# Nanobody contacts on a Bradyrhizobium helix-turn-helix protein

Target, a helix-turn-helix domain-containing protein from Bradyrhizobium: MDQQKLDRAIGRRLKTLRTQAGMTLNELAGRSGVSRAMIGRVERAQSSATAALLNKLCAALDVTLSDVVALAEKPPERLVRLGG

Starting nanobody (VHH): QVKLQESGGGLVQPGGSLRLSCASSVPITSFDSLGWYRQAPGKQRELVAGITGDGSPNYADSVKGRFTISRDDAKNTVFLQMNSLTTEDTAVYYCNAIRDSPDDSKRYWGQGTQVTVSS

The two are predicted to dock like this:
Amino acid sequence: MDQQKLDRAIGRRLKTLRTQAGMTLNELAGRSGVSRAMIGRVERAQSSATAALLNKLCAALDVTLSDVVALAEKPPERLVRLGG
Amino acid sequence: QVKLQESGGGLVQPGGSLRLSCASSVPITSFDSLGWYRQAPGKQRELVAGITGDGSPNYADSVKGRFTISRDDAKNTVFLQMNSLTTEDTAVYYCNAIRDSPDDSKRYWGQGTQVTVSS
């Protein structure tokens, strides 16, 4: 999978996890410490997420980094734990 | 102006069923996330069930297998079918929607509908 395809898969996966958890972009930004603008760019694959950025988002979404990266490489059918 | 209006709450005995409805004043296809939350007295509001724009549902562990979320885009309505109710399901249930835009991410709530499960 090339970098552009990986960025799109990660972005889609992060948006799915955020919306399933019922969070706005502002709420995820507040919980993660990542700016709203950066989350939006990553979700739209307009920026590549660094491992450090992904760790912050995953902690806020209560998922692991490996879950996001592994699911981005394969079709996702996993149940995501909702926030709380 | 977005308005969400819940209905279908009430008093029911353990083991019973209720179906909640949430009518939207705008097309529900305009939302990125729709869902049902609940808040019992003295507890934090919690997500019960969500559904994405592509129709993928998700459930809290405590309701999986008993509750079903669905949507009817033609009627601008989201439903929560609640079966095998227990007293722990007693709460105010709220409809919720999220709409992202390039400049904003807004959350909308309904007024809530009381569900009471008691013998």

The site runs from a target helix bearing Lys15, Arg18, Thr19, Gln20 and Ala21, through the Gly22–Met23–Thr24 loop, to the helical residues Leu25, Asn26, Glu27 and Arg36. Both chains are numbered sequentially, without an antibody numbering scheme. All structures and binding outcomes here are computed, and none is measured. Each design is compared with the working design, the best so far, which is initially the starting nanobody.

## CDR2 and the flanking loops

When N58T is introduced, predicted binding holds steady. Binder Asn58 in CDR2 rests against target Gln20, and threonine does the same, so either small polar side chain seems to serve. The change is not kept.

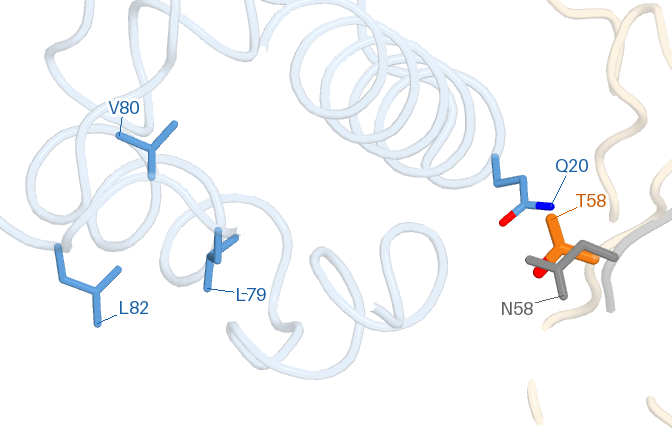
N58T beside target Gln20, with the old side chain gray, the new one orange and target residues blue. Dashes in these pictures mark polar contacts in a single prediction; the discussion ignores those that don't recur across predictions.

After D32G+I98Q+D103S, the binder is predicted to bind far more loosely, and no reliable complex emerges. In CDR1, Asp32 forms a salt bridge with target Lys15. In CDR3, Ile98 lies against the target's 22–24 loop and Asp103 makes a backbone hydrogen bond to target Arg36. Losing a charge pair and a hydrophobic side chain together could explain the drop.

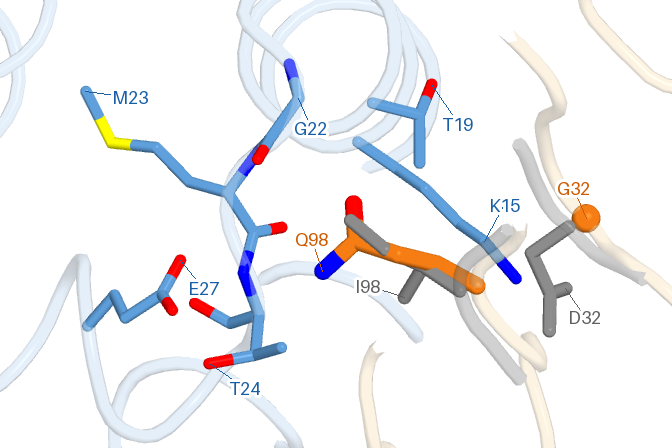
D32G and I98Q overlaid on the earlier pose, near target Lys15 and the 22–24 loop.

The sequence containing P102L+D103S+S105D is predicted to bind about as tightly, and is not kept. Binder Ser105 sits against target Thr24 and Leu25; aspartate adds hydrogen bonds to target Asn26 and a salt bridge to Arg36. The backbone bond to Arg36 passes from binder position 103 to Ser101, while Leu102, like the proline, only grazes it. Extra polar contacts need not bring a net gain, perhaps because they displace bound water.

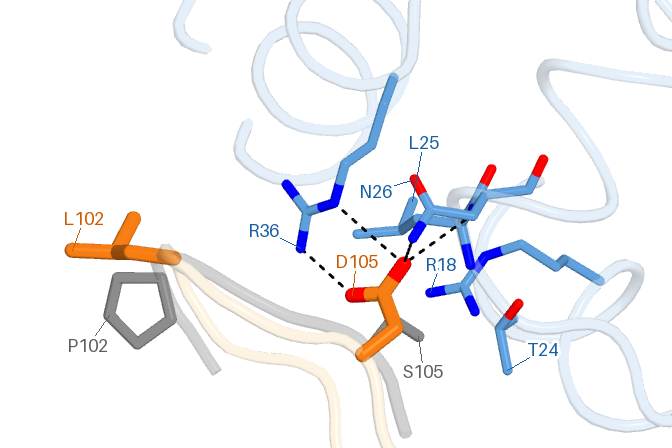
S105D and P102L near target Leu25, Asn26 and Arg36.

For the D32F+D103S+S105G variant, predicted affinity falls sharply, leaving no trustworthy pose. Phenylalanine cannot pair with target Lys15, and glycine removes the side chain lying against target Thr24 and Leu25. D103S was tolerated in the previous combination, so suspicion falls on the other two changes.

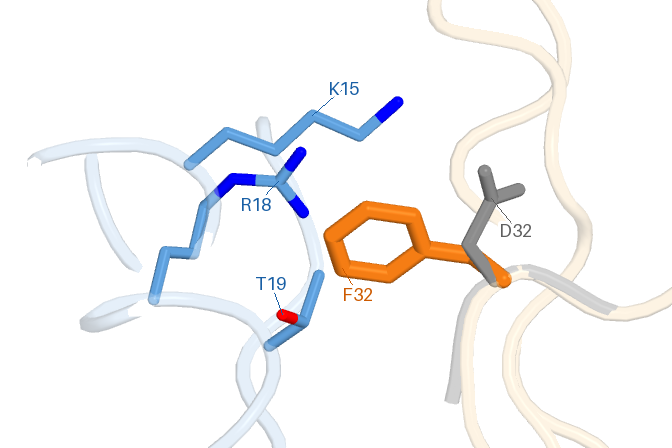
D32F overlaid on the earlier pose, near target Lys15, Arg18 and Thr19.

## Around the target's Gly22 loop and basic residues

Next is L34M+G50F+S101T. It greatly helps predicted binding and becomes the working design. Binder Gly50 in CDR2 has no steady contact, whereas phenylalanine lies against target Gly22, whose lack of a side chain leaves room for a ring. Met34, like the leucine, stays off the target.

CDR3 also rearranges its contacts. Thr101 takes over the backbone bond to target Arg36 from Asp103, and Asp100 takes over the bond to target Leu25's backbone from Ser105. Asp100 also meets target Thr24 and loses its unfavorable proximity to target Glu43. In CDR2, Pro57 gains a backbone bond to target Gln20. No single change can be credited.

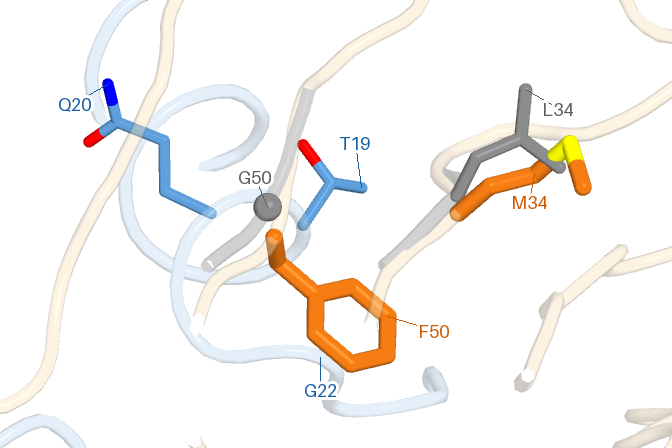
G50F and L34M with target Thr19, Gln20 and Gly22.

Swapping in D32N+F50N+D100I is expected to leave a much weaker binder, with no dependable pose. The changes remove the ring over target Gly22 and two negative charges: Asp32, paired with target Lys15, and Asp100, now bridging target Arg18 and Arg36. Neutral replacements probably suit these basic partners poorly.

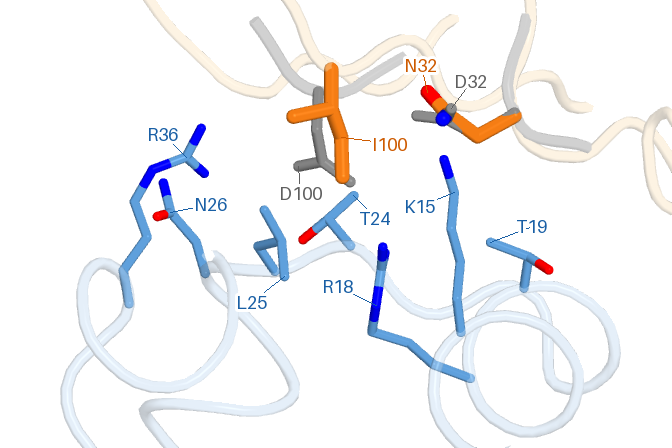
D100I and D32N overlaid on the earlier pose, near target Lys15, Arg18 and Arg36.

When D32L+F50S+D100E+D104N is introduced, modelled binding declines steeply. Binder Leu32 touches target Lys15 and Thr19 but forms no salt bridge, and Ser50 trades the Gly22 contact for a hydrogen bond to target Gln20's backbone. Glu100 keeps target Arg18, loses Arg36 and sits near the like-charged Glu43. Asn104 lacks the backbone bond that Asp104 makes to Arg36, and binder Ser33 and Thr52 let go of target Thr19. The damage appears spread across the interface.

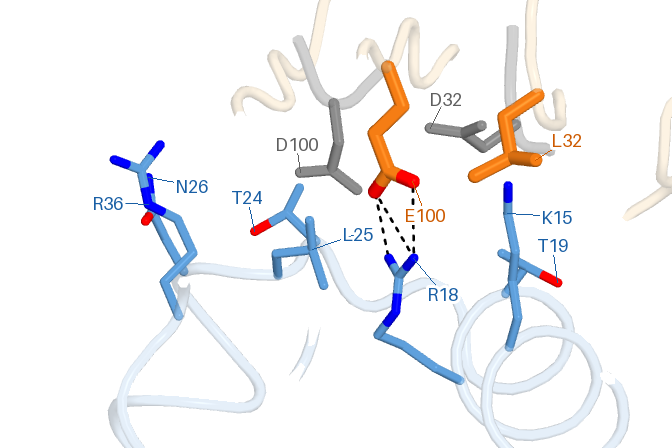
D100E and D32L near target Lys15, Arg18, Thr19 and Arg36.

After R107P, the binder likely binds far more loosely, and its placement becomes uncertain. Arg107 in CDR3 forms a salt bridge with target Glu27 and a hydrogen bond to target Gly22's backbone. Proline supplies neither and may also distort the loop.

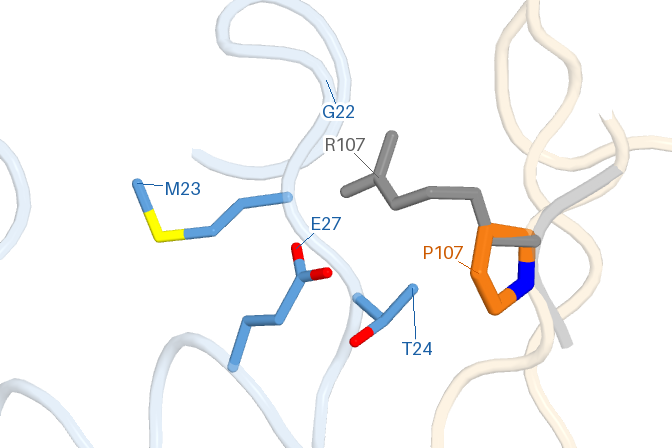
R107P overlaid on the earlier pose, near target Gly22 and Glu27.

The sequence containing D32Y is predicted to bind much more loosely, without a credible pose. This isolates binder position 32, where tyrosine removes the salt bridge to target Lys15. Glycine, phenylalanine, asparagine and leucine also appear here in poor designs, suggesting that charge matters more than size.

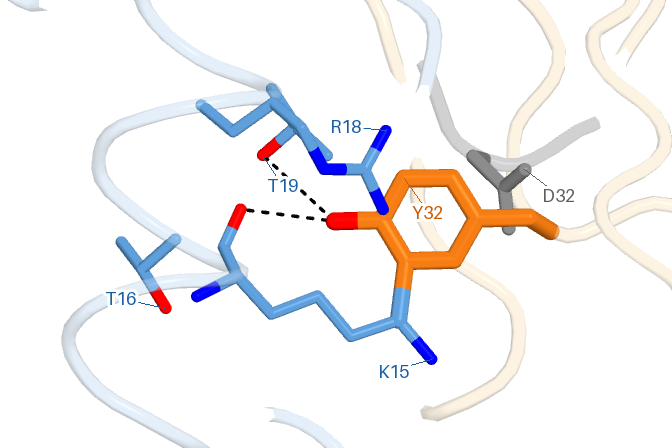
D32Y near target Lys15, Thr16, Arg18 and Thr19.

For the D100E variant, predicted affinity falls. Glutamate keeps both salt bridges, to target Arg18 and Arg36, and the contacts with Thr24 and Leu25. Elsewhere, binder Ile98 loses target Thr19, while framework Tyr37 gains a bond to target Gly22's backbone. The contacts offer no clear explanation, though the longer side chain may shift CDR3.

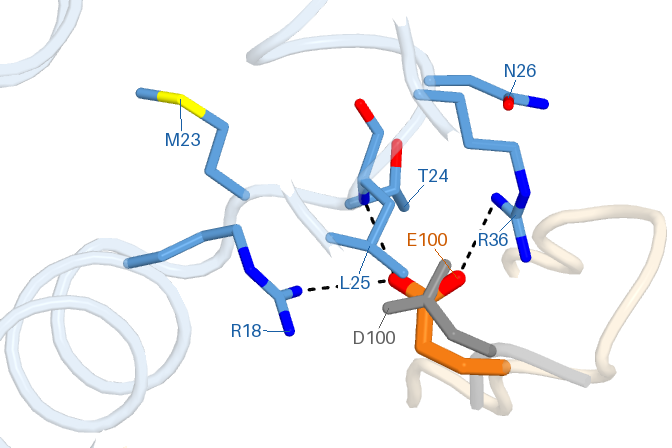
D100E with target Arg18, Thr24, Leu25 and Arg36.

Consider F50I+D100A+S105I. It badly hurts predicted binding, and no convincing complex forms. The binder gives up its ring at target Gly22, Asp100's salt bridges, and the Ser105 hydroxyl, which now bonds to target Asn26's backbone and to Arg36. Aliphatic side chains cannot supply those polar interactions, which may account for the loss.

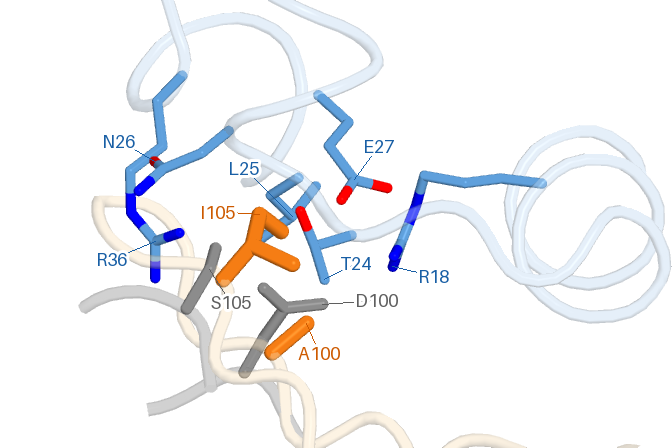
S105I and D100A overlaid on the earlier pose, near target Arg18, Asn26 and Arg36.

## The rim and center of the interface

Swapping in D54G+G55Y+P57T+D104T gives a stronger predicted binder, which becomes the working design. Binder positions 54 and 55 in CDR2 have no steady target contact before or after. Thr57 loses proline's backbone bond to target Gln20, and Thr104 keeps aspartate's backbone bond to target Arg36. These contacts do not explain the gain; altered loop shape is one possibility.

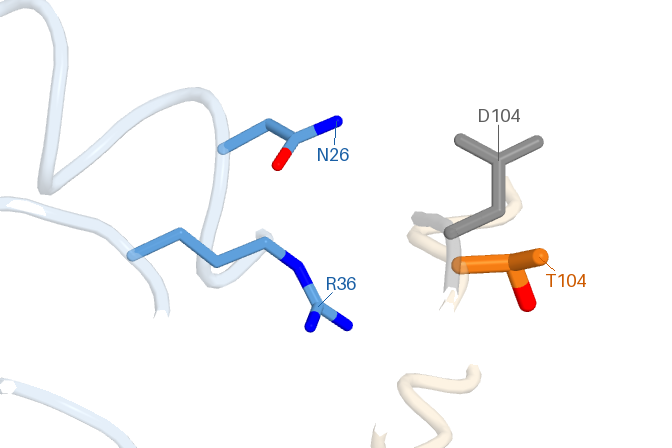
D104T near target Asn26 and Arg36.

When N58G+T104N+R107S is introduced, computed binding declines sharply and the pose becomes unreliable. Glycine removes the binder side chain that touches target Gln20 and now bonds to its backbone. Asn104 replaces a residue bonded to target Arg36, and Ser107 cannot form a salt bridge with target Glu27. The last echoes R107P, although any of the three could contribute.

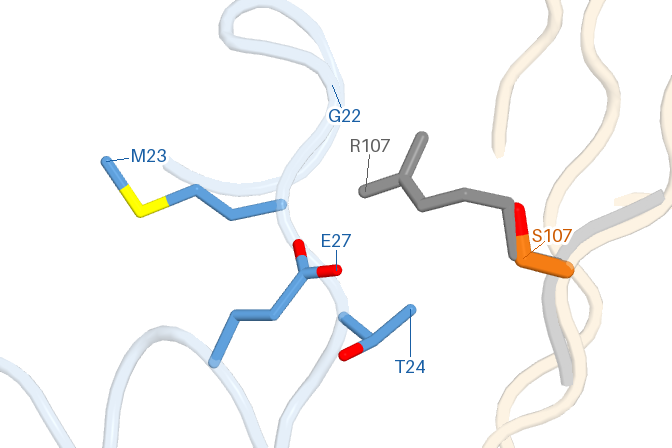
R107S overlaid on the earlier pose, near target Gly22 and Glu27.

After S33W, the binder likely binds far more loosely, with no well-defined pose. Ser33 in CDR1 nestles against target Thr19 and hydrogen-bonds to its backbone. Tryptophan is probably too bulky for so close an approach.

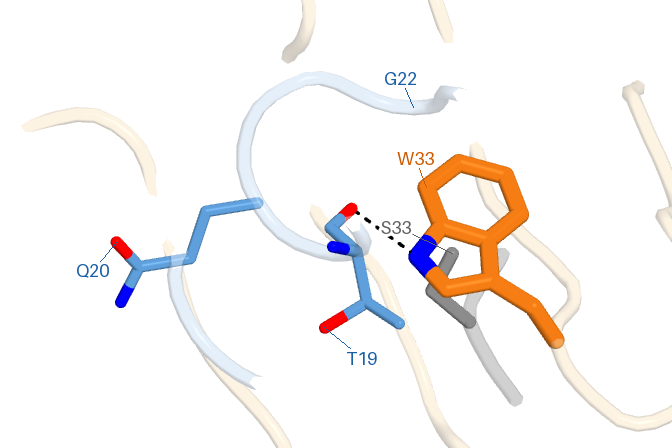
S33W near target Thr19, Gln20 and Gly22.

The sequence containing K106Y is predicted to bind more tightly and becomes the working design. Lysine and tyrosine at this CDR3 position both only brush target Thr24, so direct contact does not explain the improvement. Removing a positive charge near a basic target surface might help, as might steadying the loop.

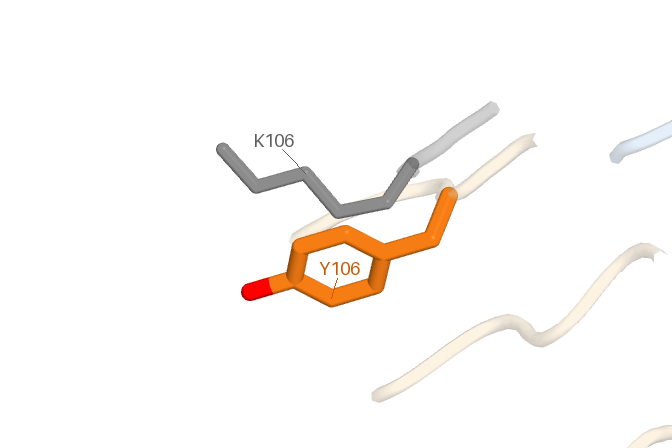
K106Y, with no target residue close enough to be drawn.

For the F50W+S56Y+D100N+D103H variant, predicted affinity falls steeply, and the complex cannot be placed with confidence. Binder Ser56 and Asp103 make only glancing contacts. The likelier causes are tryptophan crowding the spot where Phe50 meets target Gln20 and Gly22, and Asn100 lacking the charge for target Arg18 and Arg36.

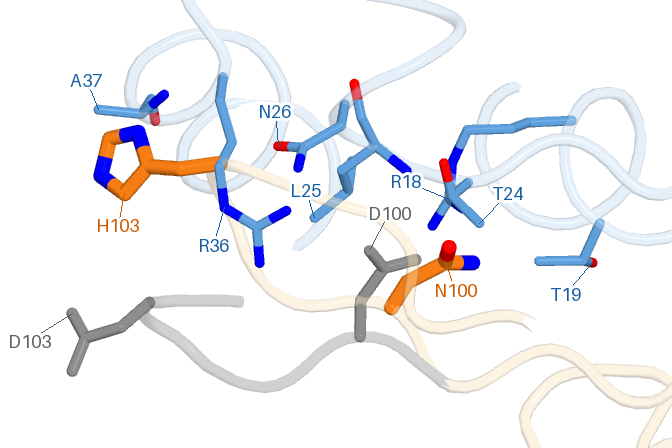
D100N and D103H overlaid on the earlier pose, near target Arg18 and Arg36.

Now take F50H+I98L+Y106N. It greatly hurts predicted binding. Binder His50 keeps the contacts with target Gln20 and Gly22, though its ring is more polar, and Asn106 still skims target Thr24. Leu98 retains target Gly22 and Met23 but loses Thr19 and Thr24, and framework Leu47 leaves target Ala21. Pro102 gains a backbone bond to target Arg36, which apparently cannot offset the thinner packing and the reversal of the Tyr106 gain.

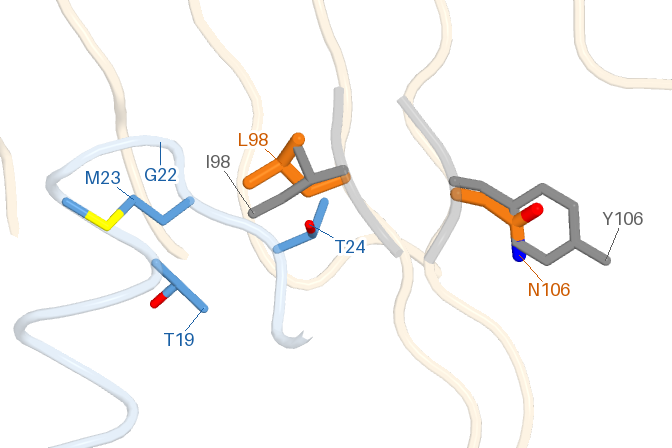
I98L and Y106N near target Thr19, Gly22, Met23 and Thr24.

## The interface as a whole

The best design carries L34M+G50F+S101T, D54G+G55Y+P57T+D104T and K106Y. It is predicted to bind far better than the start, with a confidently modelled interface.

Final sequence: QVKLQESGGGLVQPGGSLRLSCASSVPITSFDSMGWYRQAPGKQRELVAFITGGYSTNYADSVKGRFTISRDDAKNTVFLQMNSLTTEDTAVYYCNAIRDTPDTSYRYWGQGTQVTVSS

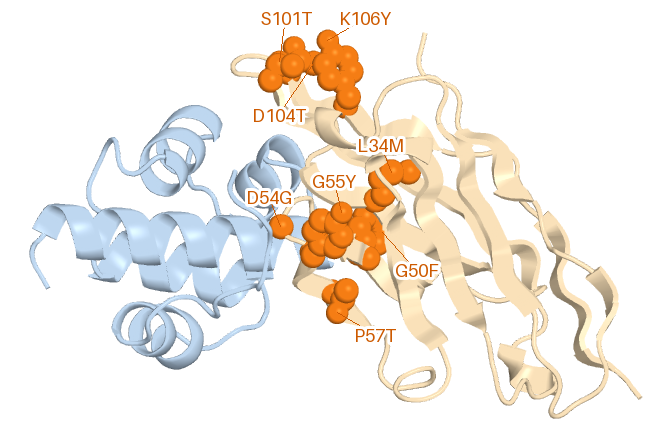
The final complex, with the target pale blue, the binder pale orange and side chains that differ from the start as orange spheres.

The predictions favor a packed center surrounded by matched charges. Binder Phe50 and Ile98 cover the target's Gly22 region, supported by Leu47 on target Ala21 and by Thr52 and Asn58 on target Gln20. Small Ser33 fits against target Thr19. Around them, binder Asp32 pairs with target Lys15, Asp100 with Arg18 and Arg36, and Arg107 with Glu27. Binder Thr101, Thr104 and Ser105 add hydrogen bonds to Arg36, and Tyr106 is preferred to lysine despite little contact.

The single changes argue against bulk at binder position 33, an aromatic in place of Asp32, proline at 107 and even the longer glutamate at 100. Evidence from combined changes is less direct, but favors keeping Phe50, Ile98 and all three charged anchors.